Designing a minibinder against DNA-3-methyladenine glycosylase I

The target is DNA-3-methyladenine glycosylase I from the Terrabacteria group, an enzyme that removes alkylated bases from DNA.

Target sequence: MIVPKIGLMHDHQQPAKPEALSGYLEALARVVFSTGISWRVVDAKWPSIQAAYQGFDPARVAGMDDDGLDRLMADTRVIRNRRKLEAIRSNAARMLELDAENGGFDRYLDRLGDYDATRKDLHKQFAFVGDSGAWLFLWMVGRSVPPHDPGG

Starting binder, 69 residues: EFSEEEIKFFKENKEKFKEKLGELVKKFPSEEELMKFVLENSGNPEDFKENLEDFLDTQKQLVEDKFAQ

Folding the sequences together gives this model.
């Protein structure tokens, strides 16, 4: 699926809620990789990124050792930024904790309240997730988001 | 098409792009073609002003990938 620049998201159909935690992790990883890079670059590489991460199994991603990160840093199929790869690993670990602590990652999201509270908590809990990243994450996982003004 | 802010960002940092890319700059027939490549592959400049070095590293990687094929 092509995910456009945030300012153009109104022209695309919102994805359905993921069936499993791996879908939430995949969406979060896409946010991390998209920081500072055009959505076209990330989208073009996404099938290869998905293959490199073997479908984003959260336990496997969270448990990846430094040799695994080194292999990704040598893999032209991904965006090779060490800080982002480390963030994806730590975000996977945090997502597993929130999933366990709340009886489901959906329940964690449901407990956060309105969009503004949810956005702030996502920023607090996850690396490389700012205001635009939180908006994009929630949109990709089928949650209600405010309209995103390209000027704002 | 690129916004005035995007073009300004490239122009203000073009020497840093050239320094980061080194001899890879010669792969582009002109500064305009370098600018087009950089801006076509960039997200919002406001998202990476605090992390300019990470952004420059990523652009170099994209240039290397382009010309490795």
């Amino acid at each position: 699926m092509i995910v456009p620049k945030i300012g153009l998201m109104h022209d695309h159909q919102q994805p359905a809620k993921p069936e499993a935690l791996s879908g939430y992790l995949e969406a979060l990883a896409r946010v991390v990789f998209s920081t500072g890079i055009s959505w076209r670059v990330v989208d073009a590489k996404w099938p290869s990124i998905q293959a490199a991460y073997q479908g984003f199994d959260p336990a496997r991603v969270a448990g990846m050792d430094d040799d695994g990160l080194d292999r990704l840093m040598a893999d032209t199929r991904v965006i090779r930024n060490r800080r982002k790869l480390e963030a994806i690993r730590s975000n996977a670990a945090r997502m597993l904790e929130l999933d366990a602590e709340n009886g489901g990652f959906d329940r964690y999201l449901d407990r956060l309240g309105d969009y503004d509270a949810t956005r702030k908590d996502l920023h607090k809990q996850f690396a490389f997730v700012g205001d635009s990243g939180a908006w994009l994450f929630l949109w990709m996982v089928g949650r209600s988001v405010p309209p995103h003004d390209p000027g704002g | 098409e690129f916004s005035e802010e995007e073009i300004k960002f490239f122009k203000e940092n073009k020497e840093k792009f050239k320094e980061k890319l080194g001899e890879l700059v010669k792969k582009f027939p002109s500064e305009e073609e370098l600018m087009k490549f950089v801006l076509e592959n960039s997200g919002n400049p406001e998202d990476f002003k605090e992390n300019l070095e990470d952004f420059l590293d990523t652009q170099k990687q994209l240039v290397e990938d382009k010309f490795a094929q």

The site on the target includes a loop from Thr35 to Ser38, a stretch from Val78 to Lys84, and nearby Lys45, Phe128 and Ser132. Every structure and outcome here is a model's prediction rather than an experimental finding.

Each round alters the best design so far, called the current lead. The first lead is the starting binder, which has no reliably modelled position on the target.

Round 1. Once binder asparagine 41 goes to lysine and aspartate 54 to tyrosine, the binder is predicted to grip the target more loosely than the current lead does. Both positions are helical. Neither design docks convincingly, so contacts cannot explain the loss, and the lead stays.

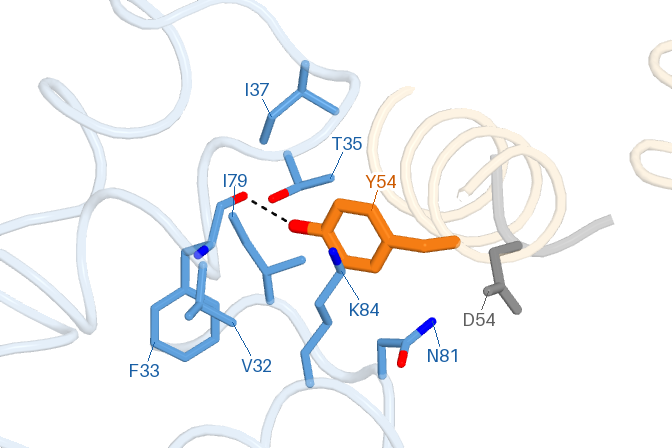
Aspartate 54 to tyrosine near target Thr35, Ile37 and Asn81, with the old side chain gray, the new one orange and target residues blue. The close-ups each come from a single predicted structure, whose polar contacts are dashed; the description keeps to bonds found in a majority of the models.

Round 2. If the last helix takes aspartate 65 to glutamate and lysine 66 to tyrosine, the complex is expected to form about as readily. Glu65 pairs with the positive charge of target Lys45, while Tyr66 finds no stable partner. The new salt bridge comes with no clear gain, and neither substitution is kept.

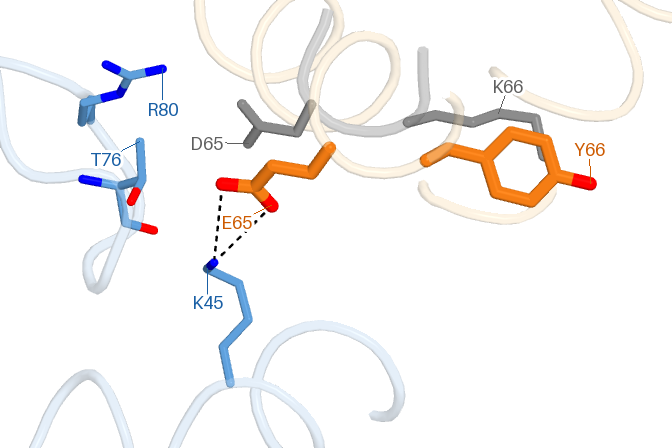
Aspartate 65 to glutamate and lysine 66 to tyrosine, with target Lys45, Thr76 and Arg80.

Round 3. Under glutamate 31 to aspartate and phenylalanine 48 to arginine, the modelled interface becomes stronger. The binder now settles into a definite position. Asp31, in the third helix, makes no lasting contact, and Arg48, in the fourth, only grazes target Gly36. These contacts explain little, and the credit cannot be divided. Both substitutions enter the current lead.

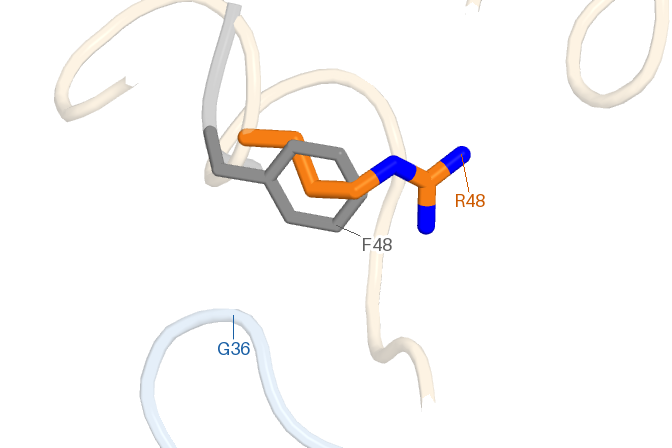
Phenylalanine 48 to arginine beside target Gly36.

Round 4. With aspartate 54 to leucine, the predicted grip loosens. In the lead, Asp54 of the last helix forms a salt bridge with target Arg83. Leucine is uncharged and bulkier, and the variant no longer docks reliably. Either charge or size could be responsible. The lead is unchanged.

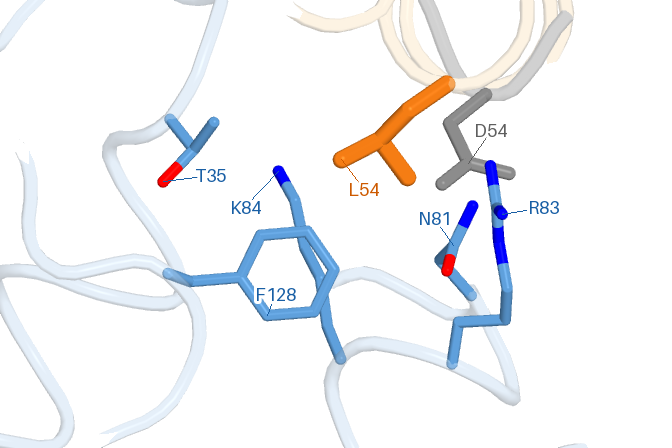
Aspartate 54 to leucine, with target Asn81, Arg83 and Phe128.

Round 5. After aspartate 47 to serine and aspartate 54 to alanine, the complex is predicted to form far less readily. Binder Asp47, in the fourth helix, had brushed target Thr35 and Gly36, and Asp54 had paired with target Arg83. Both acids disappear together and the placement becomes uncertain, so we cannot blame either alone. The pair is dropped.

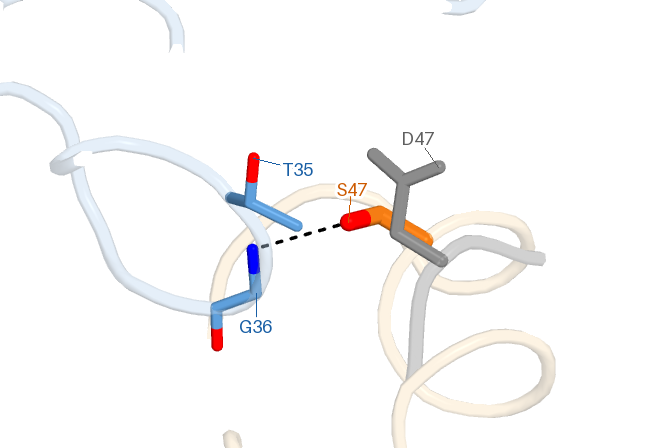
Aspartate 47 to serine near target Thr35 and Gly36.

Round 6. Under serine 42 to threonine and glycine 43 to asparagine, the computed interface weakens. In the lead, this binder loop hydrogen-bonds backbone to backbone with the target, Ser42 to Ser38 and Gly43 to Gly36. The variant has no dependable placement, perhaps because larger side chains disturb that close approach. The lead stays.

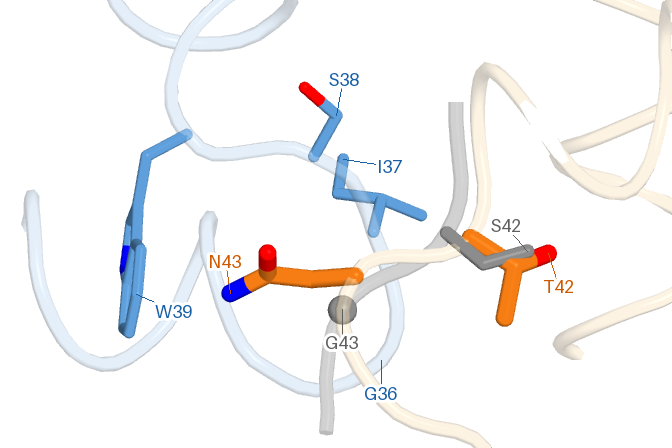
Serine 42 to threonine and glycine 43 to asparagine beside target Gly36 through Trp39.

Round 7. Once threonine 58 becomes aspartate, the binder is expected to hold the target more tightly. Thr58, in the last helix, rested against target Ile37. Aspartate keeps that contact and adds a hydrogen bond to target Asn81 and a salt bridge to Lys84. Nearby, binder Asp54 gains a hydrogen bond to Asn81 and contact with Phe128, and binder Asp57 pairs with Arg83. A carboxylate appears to suit this polar, basic patch and help seat the helix. Asp58 joins the current lead.

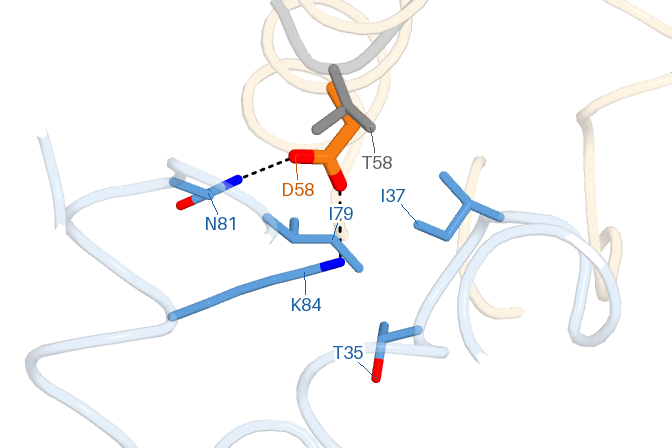
Threonine 58 to aspartate among target Ile37, Asn81 and Lys84.

Round 8. With glycine 43 to methionine, the modelled complex forms less readily. Methionine lies against target Ile37 and Ser38, but the backbone hydrogen bond to Gly36 is gone. Side-chain contact seems a poor exchange for the close backbone fit that glycine allows. Gly43 stays.

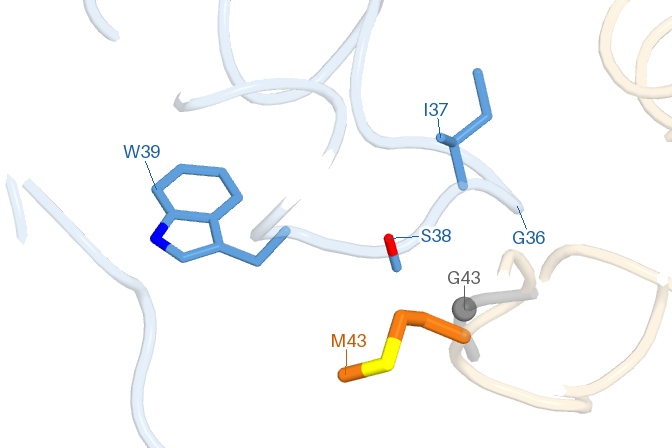
Glycine 43 to methionine, with target Gly36, Ile37 and Ser38.

Round 9. Under asparagine 44 to serine and glutamine 61 to tyrosine, the predicted interface becomes much weaker. Asn44, in the binder loop, had hydrogen-bonded to target Ser132. Gln61, in the last helix, had nestled against target Ile79 and Arg80, hydrogen-bonding to the arginine's backbone and side chain. The variant loses its defined position. A shorter serine and a bulky ring may each fail to replace an amide, and neither is kept.

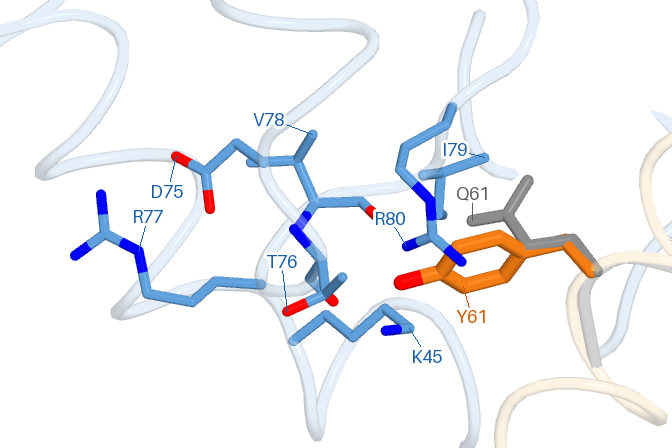
Glutamine 61 to tyrosine near target Ile79 and Arg80, with the variant laid onto the earlier design's pose.

Round 10. Given glycine 43 to phenylalanine and aspartate 57 to asparagine, the binder is predicted to hold on more loosely. Phe43 touches target Ile6, Ile37 and Trp39 but gives up the backbone bond to Gly36, as methionine did. Neutral Asn57 loses the salt bridge to target Arg83, and binder Asp54 loses its hydrogen bond to Asn81. Both substitutions plausibly cost something, and the lead stands.

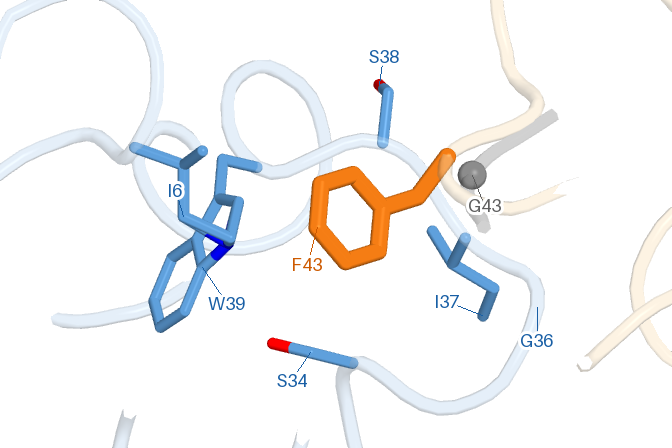
Glycine 43 to phenylalanine, with target Ile6, Gly36, Ile37 and Trp39.

Round 11. If the binder undergoes aspartate 47 to glutamate and aspartate 65 to glutamate, the complex is expected to form far less readily. Asp47 had sat against target Thr35, and Asp65 had bridged target Lys45 and Arg80. The charges are preserved, yet reliable docking is lost, suggesting that length matters. Glu65 did no evident harm in round 2, which casts suspicion on position 47, though that was a different lead. Both aspartates stay.

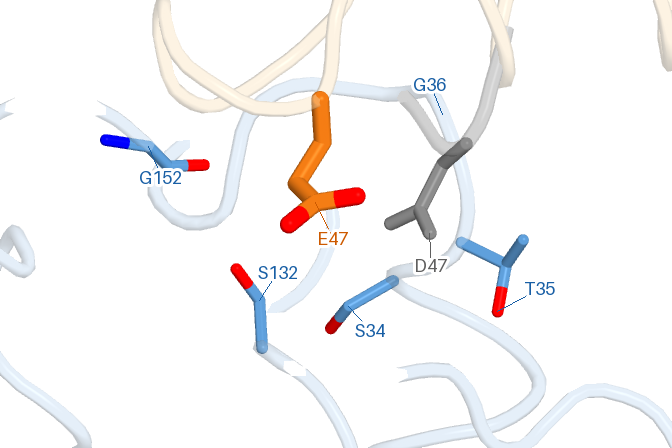
Aspartate 47 to glutamate near target Thr35 and Gly36, with the variant superposed on the earlier design's pose.

Round 12. Under aspartate 54 to tyrosine alone, the computed interface weakens greatly. Asp54 had engaged target Asn81, Arg83 and Phe128. Tyrosine leans on Arg83 and Phe128 and has a backbone hydrogen bond with Asn81, but forms no salt bridge. Binder Asp58 gains contact with Asn81, while Asp57 loses its bridge to Arg83 and Gln61 a hydrogen bond to Arg80. The ring probably nudges the helix out of place, and it is not kept.

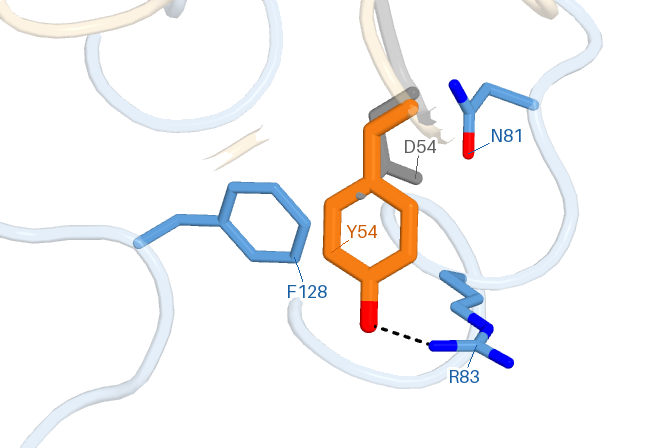
Aspartate 54 to tyrosine among target Asn81, Arg83 and Phe128.

Round 13. Once serine 42 goes to histidine and asparagine 44 to alanine, the predicted grip is far looser. Binder Ser42 had skimmed target Gly36 through Ser38, where histidine may be too large, and alanine cannot reproduce Asn44's hydrogen bond to target Ser132. The variant cannot be placed with confidence, and the lead stays.

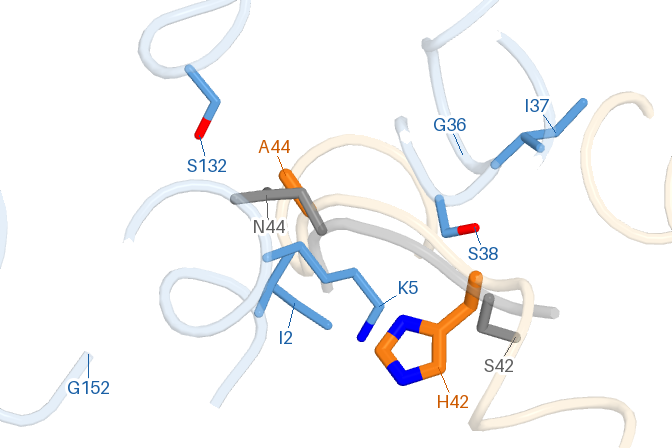
Serine 42 to histidine and asparagine 44 to alanine, with target Gly36, Ile37, Ser38 and Ser132.

Round 14. With lysine 11 to glutamate, the complex is predicted to form about as readily. Neither residue at this first-helix position keeps contact with the target, which may be why reversing the charge matters little. The lead is unchanged.

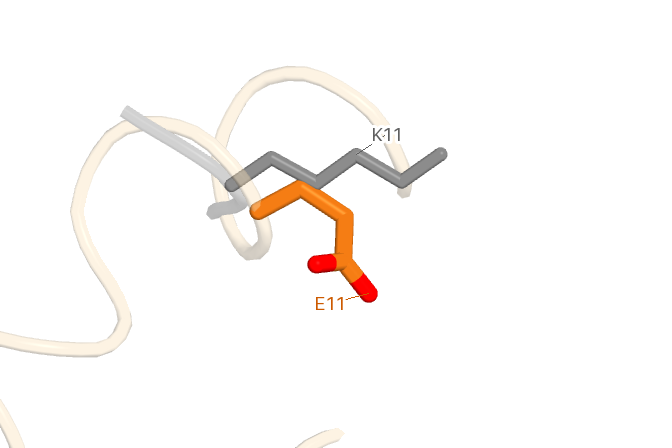
Lysine 11 to glutamate, with no target residue close enough to draw.

Round 15. Under glutamine 59 to isoleucine, the modelled interface becomes much stronger. Neither residue has a steady target partner, so the gains appear elsewhere. Binder Arg48 settles against target Gly36, binder Phe55 meets Ile37, and binder Asp54 adds a backbone hydrogen bond with Asn81. The hydrophobic isoleucine may steady the last helix within the binder's own fold, although the contacts do not establish this. Ile59 enters the current lead.

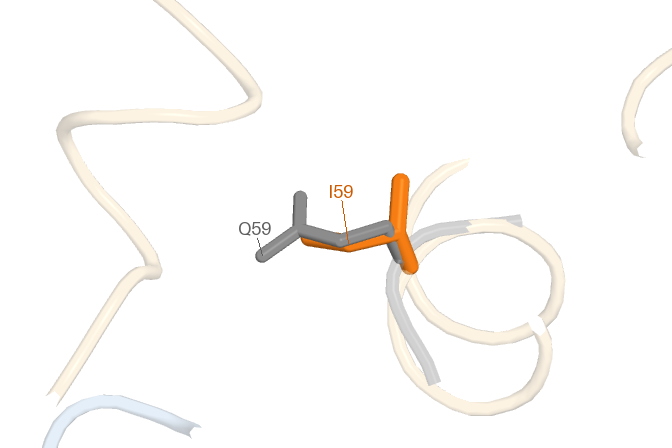
Glutamine 59 to isoleucine, with no target residue within drawing range.

Round 16. Once lysine 11 becomes glutamate and aspartate 54 becomes alanine, the binder is expected to grip more tightly. Glu11 again has no steady partner. Ala54 gives up the side-chain bonds to target Asn81 and Arg83 but keeps the backbone bond with Asn81 and contact with Phe128. Round 14 points to alanine as the likelier contributor, although it tested Glu11 on an earlier lead. Given the leucine and tyrosine results, small size seems to matter more than charge here. Alanine's setback in round 5 came alongside Ser47, and before Asp58 and Ile59. Both substitutions are carried forward.

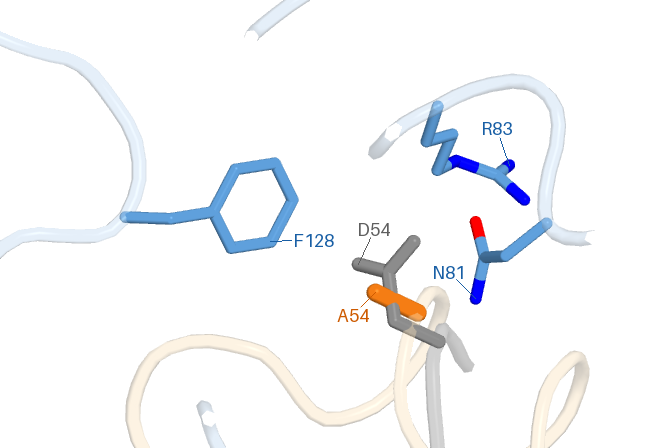
Aspartate 54 to alanine, with target Asn81, Arg83 and Phe128.

Round 17. After glutamate 46 to phenylalanine and phenylalanine 55 to histidine, the complex is predicted to form less readily. Position 46, in the fourth helix, has no lasting target contact either way. His55 trades phenylalanine's packing against target Gly36 and Ile37 for a hydrogen bond to the Gly36 backbone, and binder Asn44 regains its bond to Ser132. Lost nonpolar contact may outweigh these gains, though Phe46 could also contribute. Neither substitution is kept.

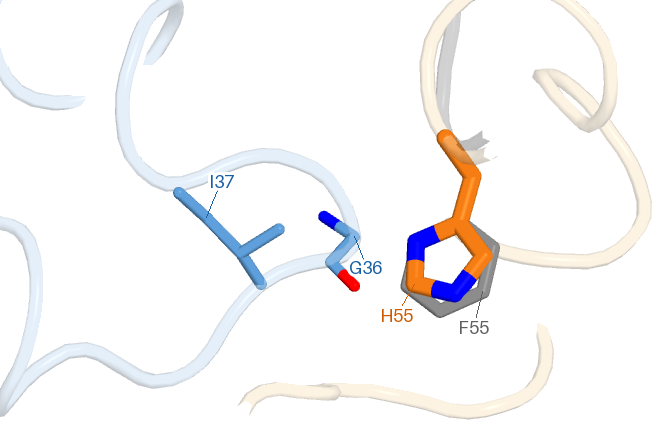
Phenylalanine 55 to histidine beside target Gly36 and Ile37.

The best design is the lead from round 16, carrying Glu11, Asp31, Arg48, Ala54, Asp58 and Ile59. It docks with confidence and is predicted to bind far better than the starting binder.

Final sequence: EFSEEEIKFFEENKEKFKEKLGELVKKFPSDEELMKFVLENSGNPEDRKENLEAFLDDIKQLVEDKFAQ

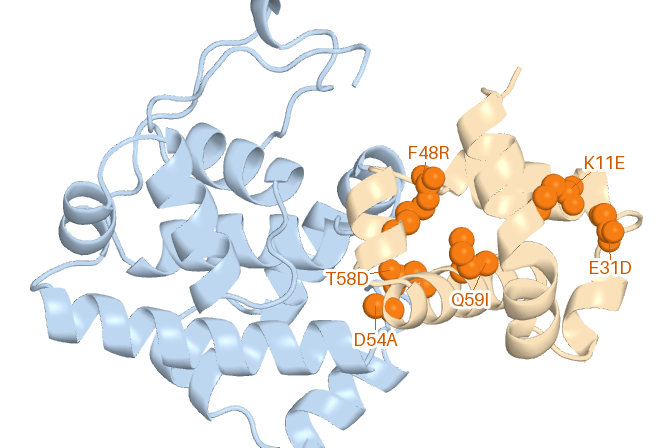
The whole final complex, with the target pale blue, the binder pale orange and side chains that differ from the start as orange spheres.

Against this target, the predictions favor acidic residues along the binder's last helix: Asp57 for target Arg83, Asp58 for Lys84 and Asn81, and Asp65 for Lys45 and Arg80. Between them, the amide of binder Gln61 hydrogen-bonds to Arg80. Position 54 does best with a small side chain beside target Phe128, and isoleucine at 59 appears to help indirectly. Binder Lys20 remains near the like charge of target Arg83, an untested possible liability.

At the target's Thr35 to Ser38 loop, the predictions favor a close fit. Binder Asn41 and Gly43 pair backbone to backbone with Ser38 and Gly36, and Phe55 offers a nonpolar ring to Gly36 and Ile37. Binder Asp47 and Asn51 lie against Thr35, and Arg48 against Gly36. They argue against bulk at binder position 54 and against replacing Gly43. Less certainly, since these were changed only in pairs, they discourage altering Ser42, Asn44, Asp47, Phe55, Asp57 or Gln61.